Target, an Smr domain-containing protein from bacteria: MMQIDLHGYHPAEIVFNGTLAKILQQAWEMGEDKLTLIHGHGRNRGISPGFVNTNTGYFGLCIRQALRHDQSLRQWIKYTTLDCWNMGSTSIKLKANPAPTRKKFDCL

Starting binder, a nanobody (VHH): EVQLVESGGGLVQAGGSLRLFCAASGFTSDNYFSAWLRQAPGKRREWVALIVPDGTTFYADSVKDRFTISRDNAKNTVSLQMNSLKPEDTAIYFCARLDSLVGTLWGQGTQVTVSS

Backbone model:
């Protein structure tokens, strides 16, 4: 089970700078069927009900919103399998890759 | 269709100031994350500033104390005040928004050039 620790990175680096797409792409190329992103659960103030699964901090909400709604990420993920039970992490199922081509995760 | 449009870019002398604006067309929302990013020639795009739904702000170390992100929900705009500009701040600046209803939006970018 692939886990990626995002502590030490800023939300803007991960969500807006193309890094999340690279993470998903490499995990899919490695043939992973599930990916867990560890982002922590910092402060959760002022978040409006329009975001779903508000049991986490701003980093987690930013990641979860991108995974659900950023069309450029859909090519690697199964949208309906987002696991948000943990306040400090988000787990996603990836589309099947019948011919994995990558052996090493190296985009972080 | 909702679009982000940047404005306020241009040429400025080192030590000067500039204010960028990012306006969302098509609808108004108070529930979003917004970021400014920049890309200098030959370099990777890097984040500059972030504002989250409750108004909390974050900055890259390279611009902290010189740049200020703010928003005006009545005008559906986010702005970046850039003070004490350096030639190293020369880049195309992009705004981005992660909105609770419409998802991720990107602007086309605005050029900022800081001359010595």
């Amino acid at each position: 089970m692939m886990q990626i620790d995002l502590h030490g990175y800023h939300p803007a680096e991960i969500v807006f700078n193309g890094t999340l797409a690279k993470i998903l792409q490499q995990a899919w190329e490695m043939g992973e069927d599930k990916l867990t992103l560890i982002h922590g659960h910092g402060r959760n103030r002022g978040i409006s009900p329009g975001f779903v699964n508000t049991n986490t901090g701003y980093f987690g909400l930013c990641i979860r919103q991108a995974l659900r709604h950023d069309q450029s990420l859909r090519q690697w993920i199964k949208y309906t399998t987002l696991d948000c039970w943990n306040m400090g992490s988000t787990s996603i199922k990836l589309k099947a890759n019948p011919a994995p081509t990558r052996k090493k995760f190296d985009c972080l | 269709e909702v679009q982000l449009v940047e404005s306020g870019g241009g040429l400025v002398q080192a030590g000067g100031s500039l204010r960028l604006f990012c306006a969302a067309s098509g609808f108004t929302s108070d529930n979003y994350f917004s970021a400014w990013l920049r890309q200098a020639p030959g370099k990777r795009r890097e984040w500059v500033a972030l504002i989250v739904p409750d108004g909390t702000t974050f900055y890259a170390d390279s611009v902290k104390d010189r740049f200020t992100i703010s928003r005006d929900n009545a005008k559906n705009t986010v702005s970046l005040q850039m003070n004490s500009l350096k030639p190293e701040d020369t880049a195309i600046y992009f705004c981005a928004r992660l909105d609770s209803l419409v998802g991720t939006l990107w602007g086309q970018g605005t050029q900022v050039t800081v001359s010595s």

Each chain is numbered sequentially, without an antibody numbering scheme. The site on the target includes H10 and the helical residues A12, E13 and F16, a loop carrying P49, G50 and F51, and a helical stretch from Y58 to H69. At the start, binder residues A35, L37, A96, L98 and W106 surround target F16, while binder F33 rests against target F51, Y58, L61 and C62.

All structures and binding effects here are computed and would need experiments to confirm them. Each candidate is compared with the baseline, the best design so far.

What does D54->E do in the binder's CDR2?

Prediction: The modelled interaction is about as strong as before. Both acids lie against target Y58 and hydrogen-bond to it, so the extra methylene seems to add nothing. D54 stays.

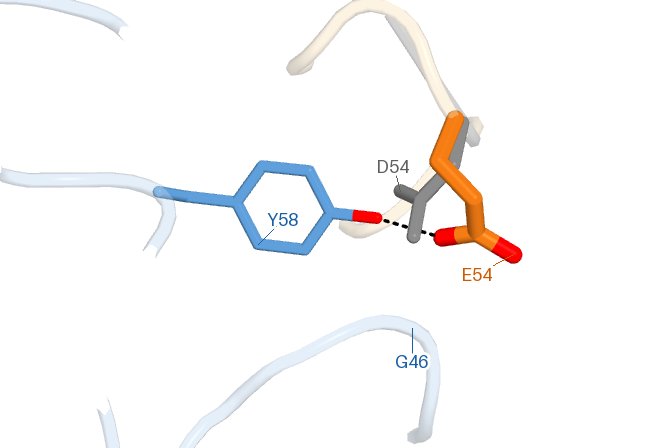
D54->E near target G46 and Y58, with the old binder laid onto the new pose and, as in all close-ups, the old side chain gray, the new one orange and target residues blue. The close-ups each come from a single predicted structure, whose polar contacts are dashed; a bond that most other predictions lack is treated as absent in the text.

How does the binder respond to A96->P and L98->F in CDR3?

Prediction: This candidate is expected to be a much weaker binder. In the baseline both residues touch target F16, and L98 also reaches C62, Q65 and A66. The candidate cannot be placed reliably on the target. Proline may distort the backbone, or phenylalanine may crowd a snug space. Neither is kept.

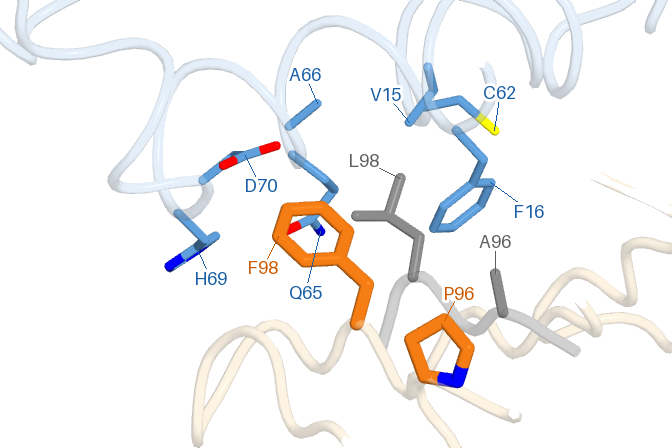
A96->P and L98->F near target F16, C62, Q65 and A66.

What follows from T104->F, further along CDR3?

Prediction: The modelled interaction gets stronger. Threonine only grazes target D70, whereas phenylalanine lies against V15, F16, A66 and D70, plausibly covering nonpolar surface that the shorter side chain cannot reach. Elsewhere, binder N31 gains a hydrogen bond to the backbone of target P49, and binder W106 leaves target F16. This candidate becomes the baseline.

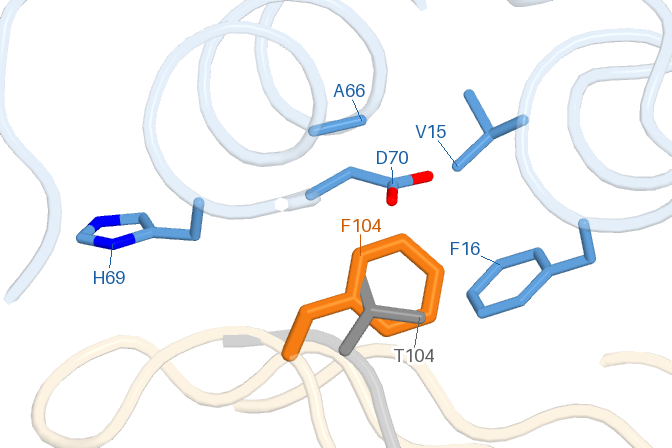
T104->F near target V15, F16, A66 and D70.

What if CDR3 takes S100->T and F104->N together?

Prediction: A weaker binder is expected. Asparagine hydrogen-bonds to target D70 but gives up the ring's contacts with V15, F16 and A66. Threonine keeps serine's contact with target F51 and loses G50. The lost nonpolar cover is the likelier cause, though the substitutions are not separated. Both are dropped.

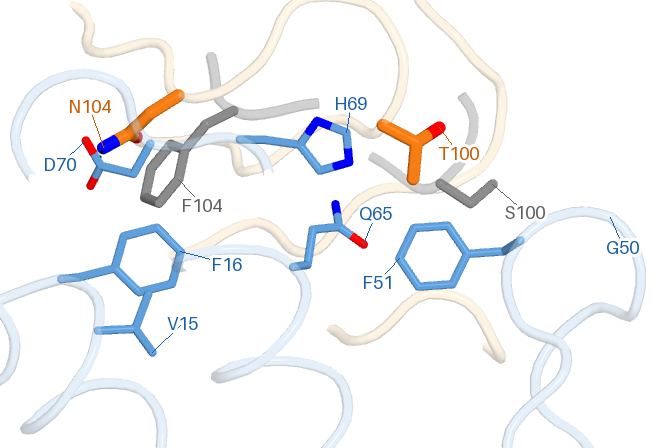
S100->T and F104->N near target V15, F16, G50, F51 and D70.

What does S100->P do in the same loop?

Prediction: Modelled binding is essentially unchanged. Proline sits against target G50 and F51 just as serine does, suggesting that the hydroxyl is dispensable here. S100 remains.

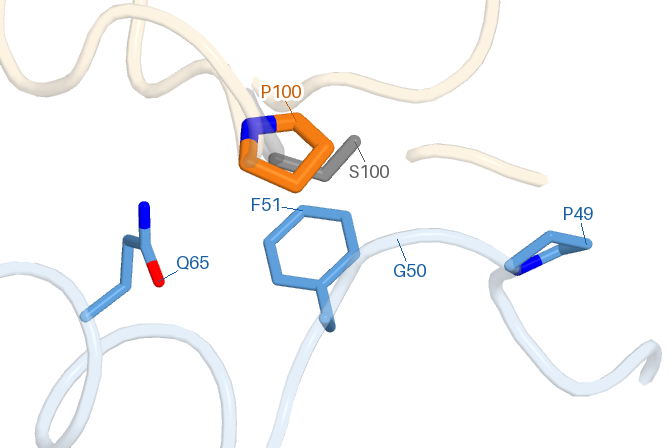
S100->P near target G50 and F51.

How do Y32->M in CDR1 and L50->R in CDR2 fare?

Prediction: The modelled interaction gets much weaker. In the baseline, Y32 only brushes target F51, while L50 is tucked against target H10, A12 and F16. The candidate has no dependable bound arrangement. Burying arginine's charge on that largely nonpolar patch is a plausible cause, but methionine may contribute. The baseline stands.

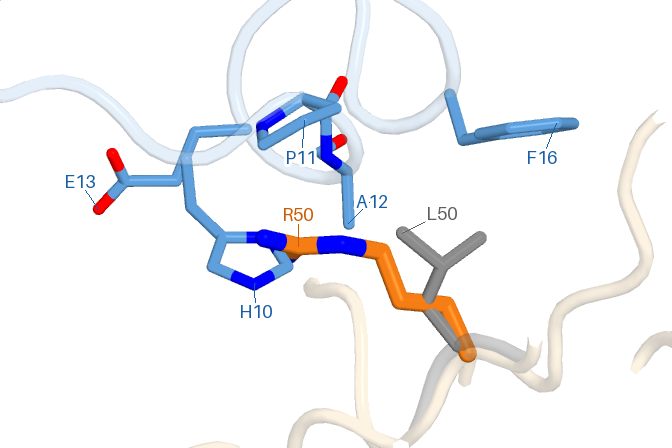
L50->R near target H10, A12 and F16, with the candidate laid onto the baseline's pose.

What does L50->F do by itself?

Prediction: Expected binding stays level. The ring keeps leucine's contacts with target H10, A12 and F16 and adds P11 and C62. There appears to be room for it, but more contact brings no clear benefit, and the baseline keeps leucine.

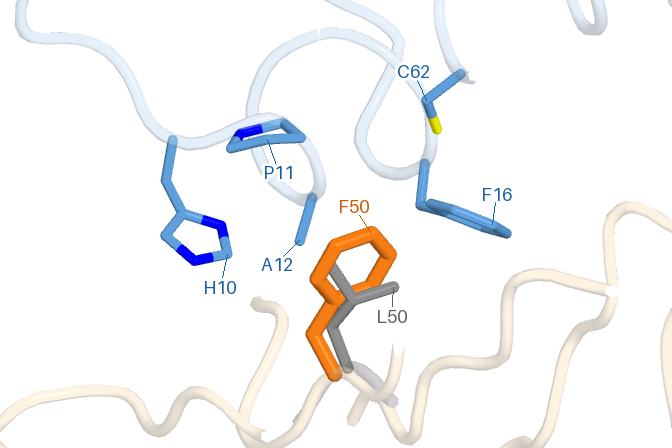
L50->F near target H10, P11, A12, F16 and C62.

And L50->F combined with Y32->N?

Prediction: The candidate is expected to bind about as well as the baseline. F50 meets target H10, P11, A12 and F16, while N32 loses tyrosine's faint touch on target F51. Position 32 therefore seems to matter little, which casts more suspicion on the earlier arginine. Neither substitution is adopted.

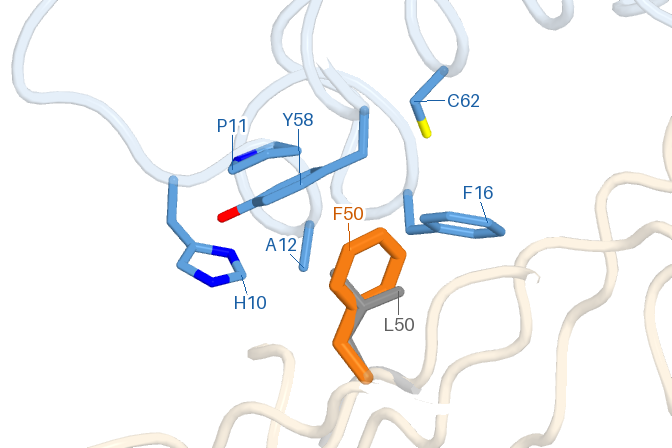
L50->F near target H10, P11, A12 and F16.

What happens with L50->P?

Prediction: Modelled binding is far weaker. Leucine's fit against target H10, A12 and F16 gives way to a complex that cannot be modelled with confidence. Proline is nonpolar, but it is short and lacks a backbone NH, so it may disrupt the strand leading into the CDR2 loop. It is discarded.

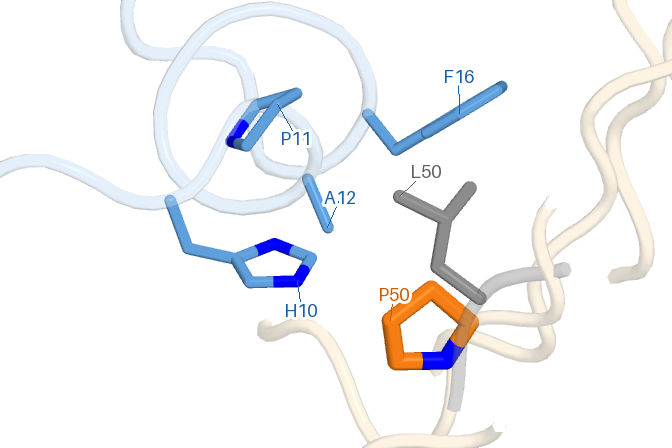
L50->P near target H10, A12 and F16.

How does L50->Y compare?

Prediction: The modelled interaction holds steady. Tyrosine hydrogen-bonds to target H10 and touches P11 and A12, but lacks leucine's contact with F16. Binder F58 also loses target H10, while binder W106 regains target F16. These exchanges may cancel out. L50 is retained.

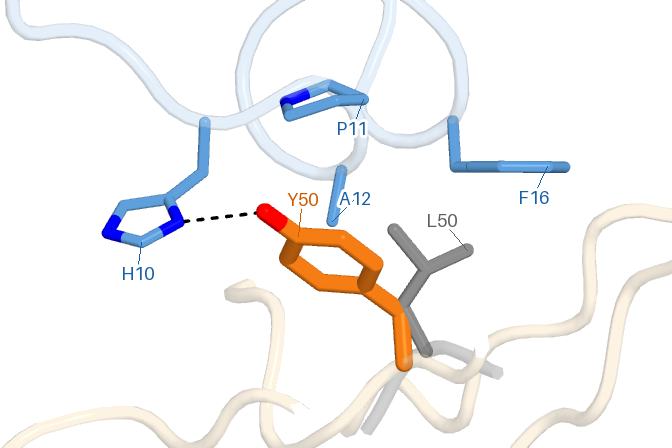
L50->Y near target H10, P11, A12 and F16.

What comes of N31->S in CDR1 with F58->S in CDR2?

Prediction: This candidate is expected to be a stronger binder. S31 preserves asparagine's hydrogen bond to the backbone of target P49 and now rests on P49 instead of F51. S58 still touches target H10 and adds a hydrogen bond that phenylalanine's ring cannot make. Binder W106 returns to target F16. Small hydroxyl side chains may suit these polar partners, but neither serine can be credited alone. Both enter the baseline.

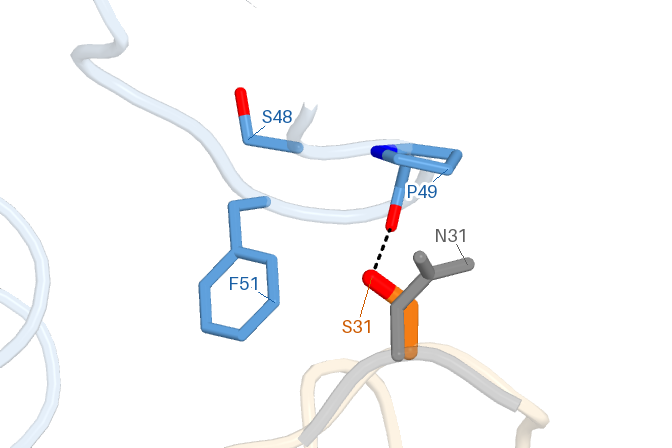
N31->S near target S48, P49 and F51.

On this baseline, what do L50->F and the CDR3 substitution V102->Y do?

Prediction: The modelled interaction strengthens. Leucine here touches only target H10, and phenylalanine extends that to P11, A12 and F16. Valine has no lasting contact, and Y102 merely skims target H69. Binder S100 also gains a backbone hydrogen bond to target Q65. Since L50->F was neutral earlier, the gain could come from the tyrosine, the new serine background or the combination. Both substitutions are carried forward.

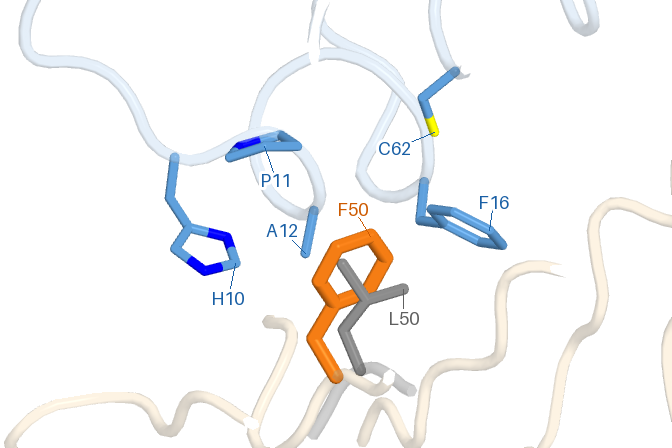
L50->F near target H10, P11, A12 and F16.

What is the effect of F33->G in CDR1?

Prediction: A far weaker binder is expected. F33 bridges target F16, F51, Y58, L61 and C62, and glycine holds none of them. Binder S31 also loses its hold on target P49. Removing the ring probably leaves a hydrophobic cavity that new contacts elsewhere cannot offset. F33 stays.

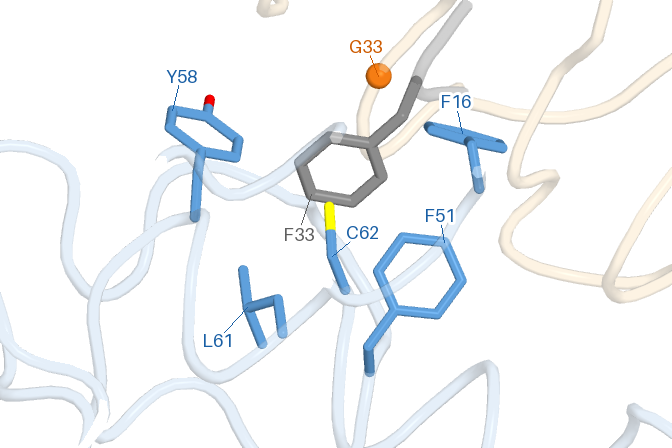
F33->G near target F16, F51, Y58, L61 and C62.

What about G103->A and F104->W in CDR3?

Prediction: The modelled interaction weakens sharply. Alanine makes fuller contact with target H69 than glycine does, but tryptophan keeps only V15 and F16, losing phenylalanine's contacts with A66 and D70. Binder D54 also loses its backbone hydrogen bond to target Y58. The larger ring may fit poorly, or the loop may need glycine's flexibility. Neither is taken up.

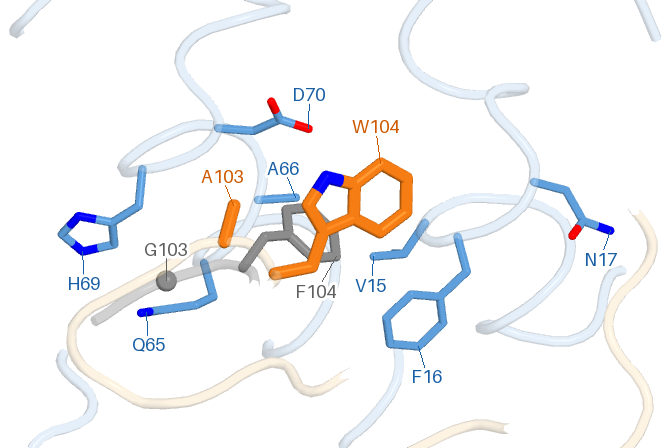
G103->A and F104->W near target V15, F16, A66, H69 and D70.

How do A35->Q in CDR1 and S100->N in CDR3 perform?

Prediction: Expected binding is much weaker. Like alanine, Q35 touches target F16. N100 keeps serine's contacts and adds a hydrogen bond to the backbone of target P49, while binder L37 and R45 both lose target N17. The new contacts alone do not explain the drop, though a long polar side chain beside target F16 may push the framework away. The baseline is unchanged.

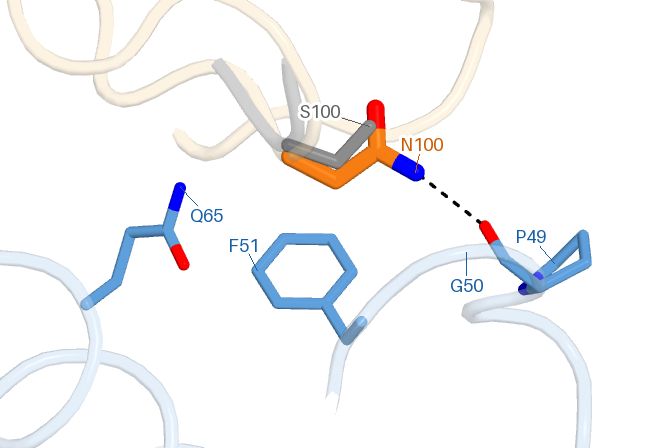
S100->N near target P49, G50, F51 and Q65.

What does T56->D do in CDR2?

Prediction: The modelled interaction is about the same. Neither side chain makes steady contact with the target, so the added charge apparently finds no partner. T56 stays.

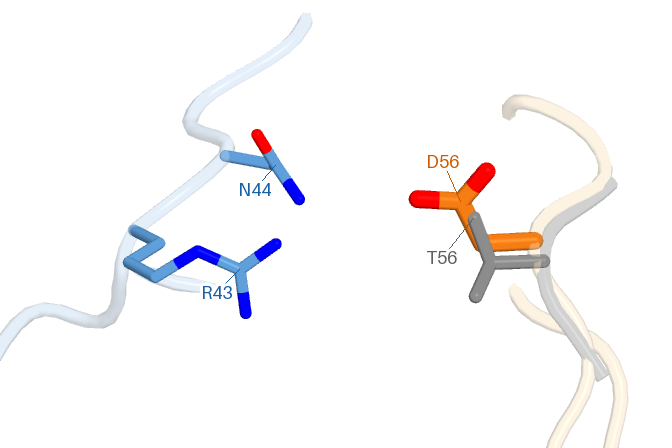
T56->D with target R43 and N44.

The best design overall carries N31->S, L50->F, F58->S, V102->Y and T104->F. It is expected to be a far stronger binder than the start, and its interface is modelled with confidence.

Final sequence: EVQLVESGGGLVQAGGSLRLFCAASGFTSDSYFSAWLRQAPGKRREWVAFIVPDGTTSYADSVKDRFTISRDNAKNTVSLQMNSLKPEDTAIYFCARLDSLYGFLWGQGTQVTVSS

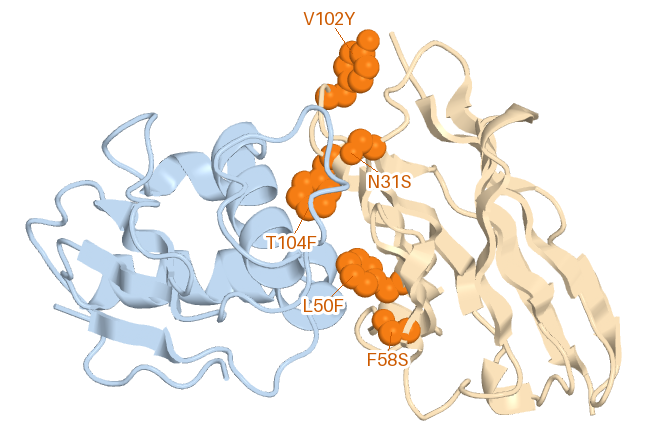
The final complex, with the target pale blue, the binder pale orange and side chains that differ from the start as orange spheres.

For this target, the predictions favor nonpolar cover around its F16. Binder F33 links that residue to target F51, Y58, L61 and C62, and binder F104 covers the side toward target V15 and A66. Phenylalanine is the preferred residue tried at both positions, with binder A35, A96 and L98 completing the enclosure. Binder position 50 takes a sizeable uncharged side chain: leucine, phenylalanine or tyrosine. Serines at binder positions 31 and 58, favored as a pair, hydrogen-bond to the target's P49 backbone and H10. Binder positions 54, 56 and 100 tolerate some change.

The predictions argue against glycine at binder position 33 and proline at 50. With less certainty, because each came with another substitution, they also disfavor arginine at 50, glutamine at 35, proline at 96, phenylalanine at 98, and asparagine or tryptophan at 104. An added hydrogen bond does not appear to make up for disturbing the hydrophobic core.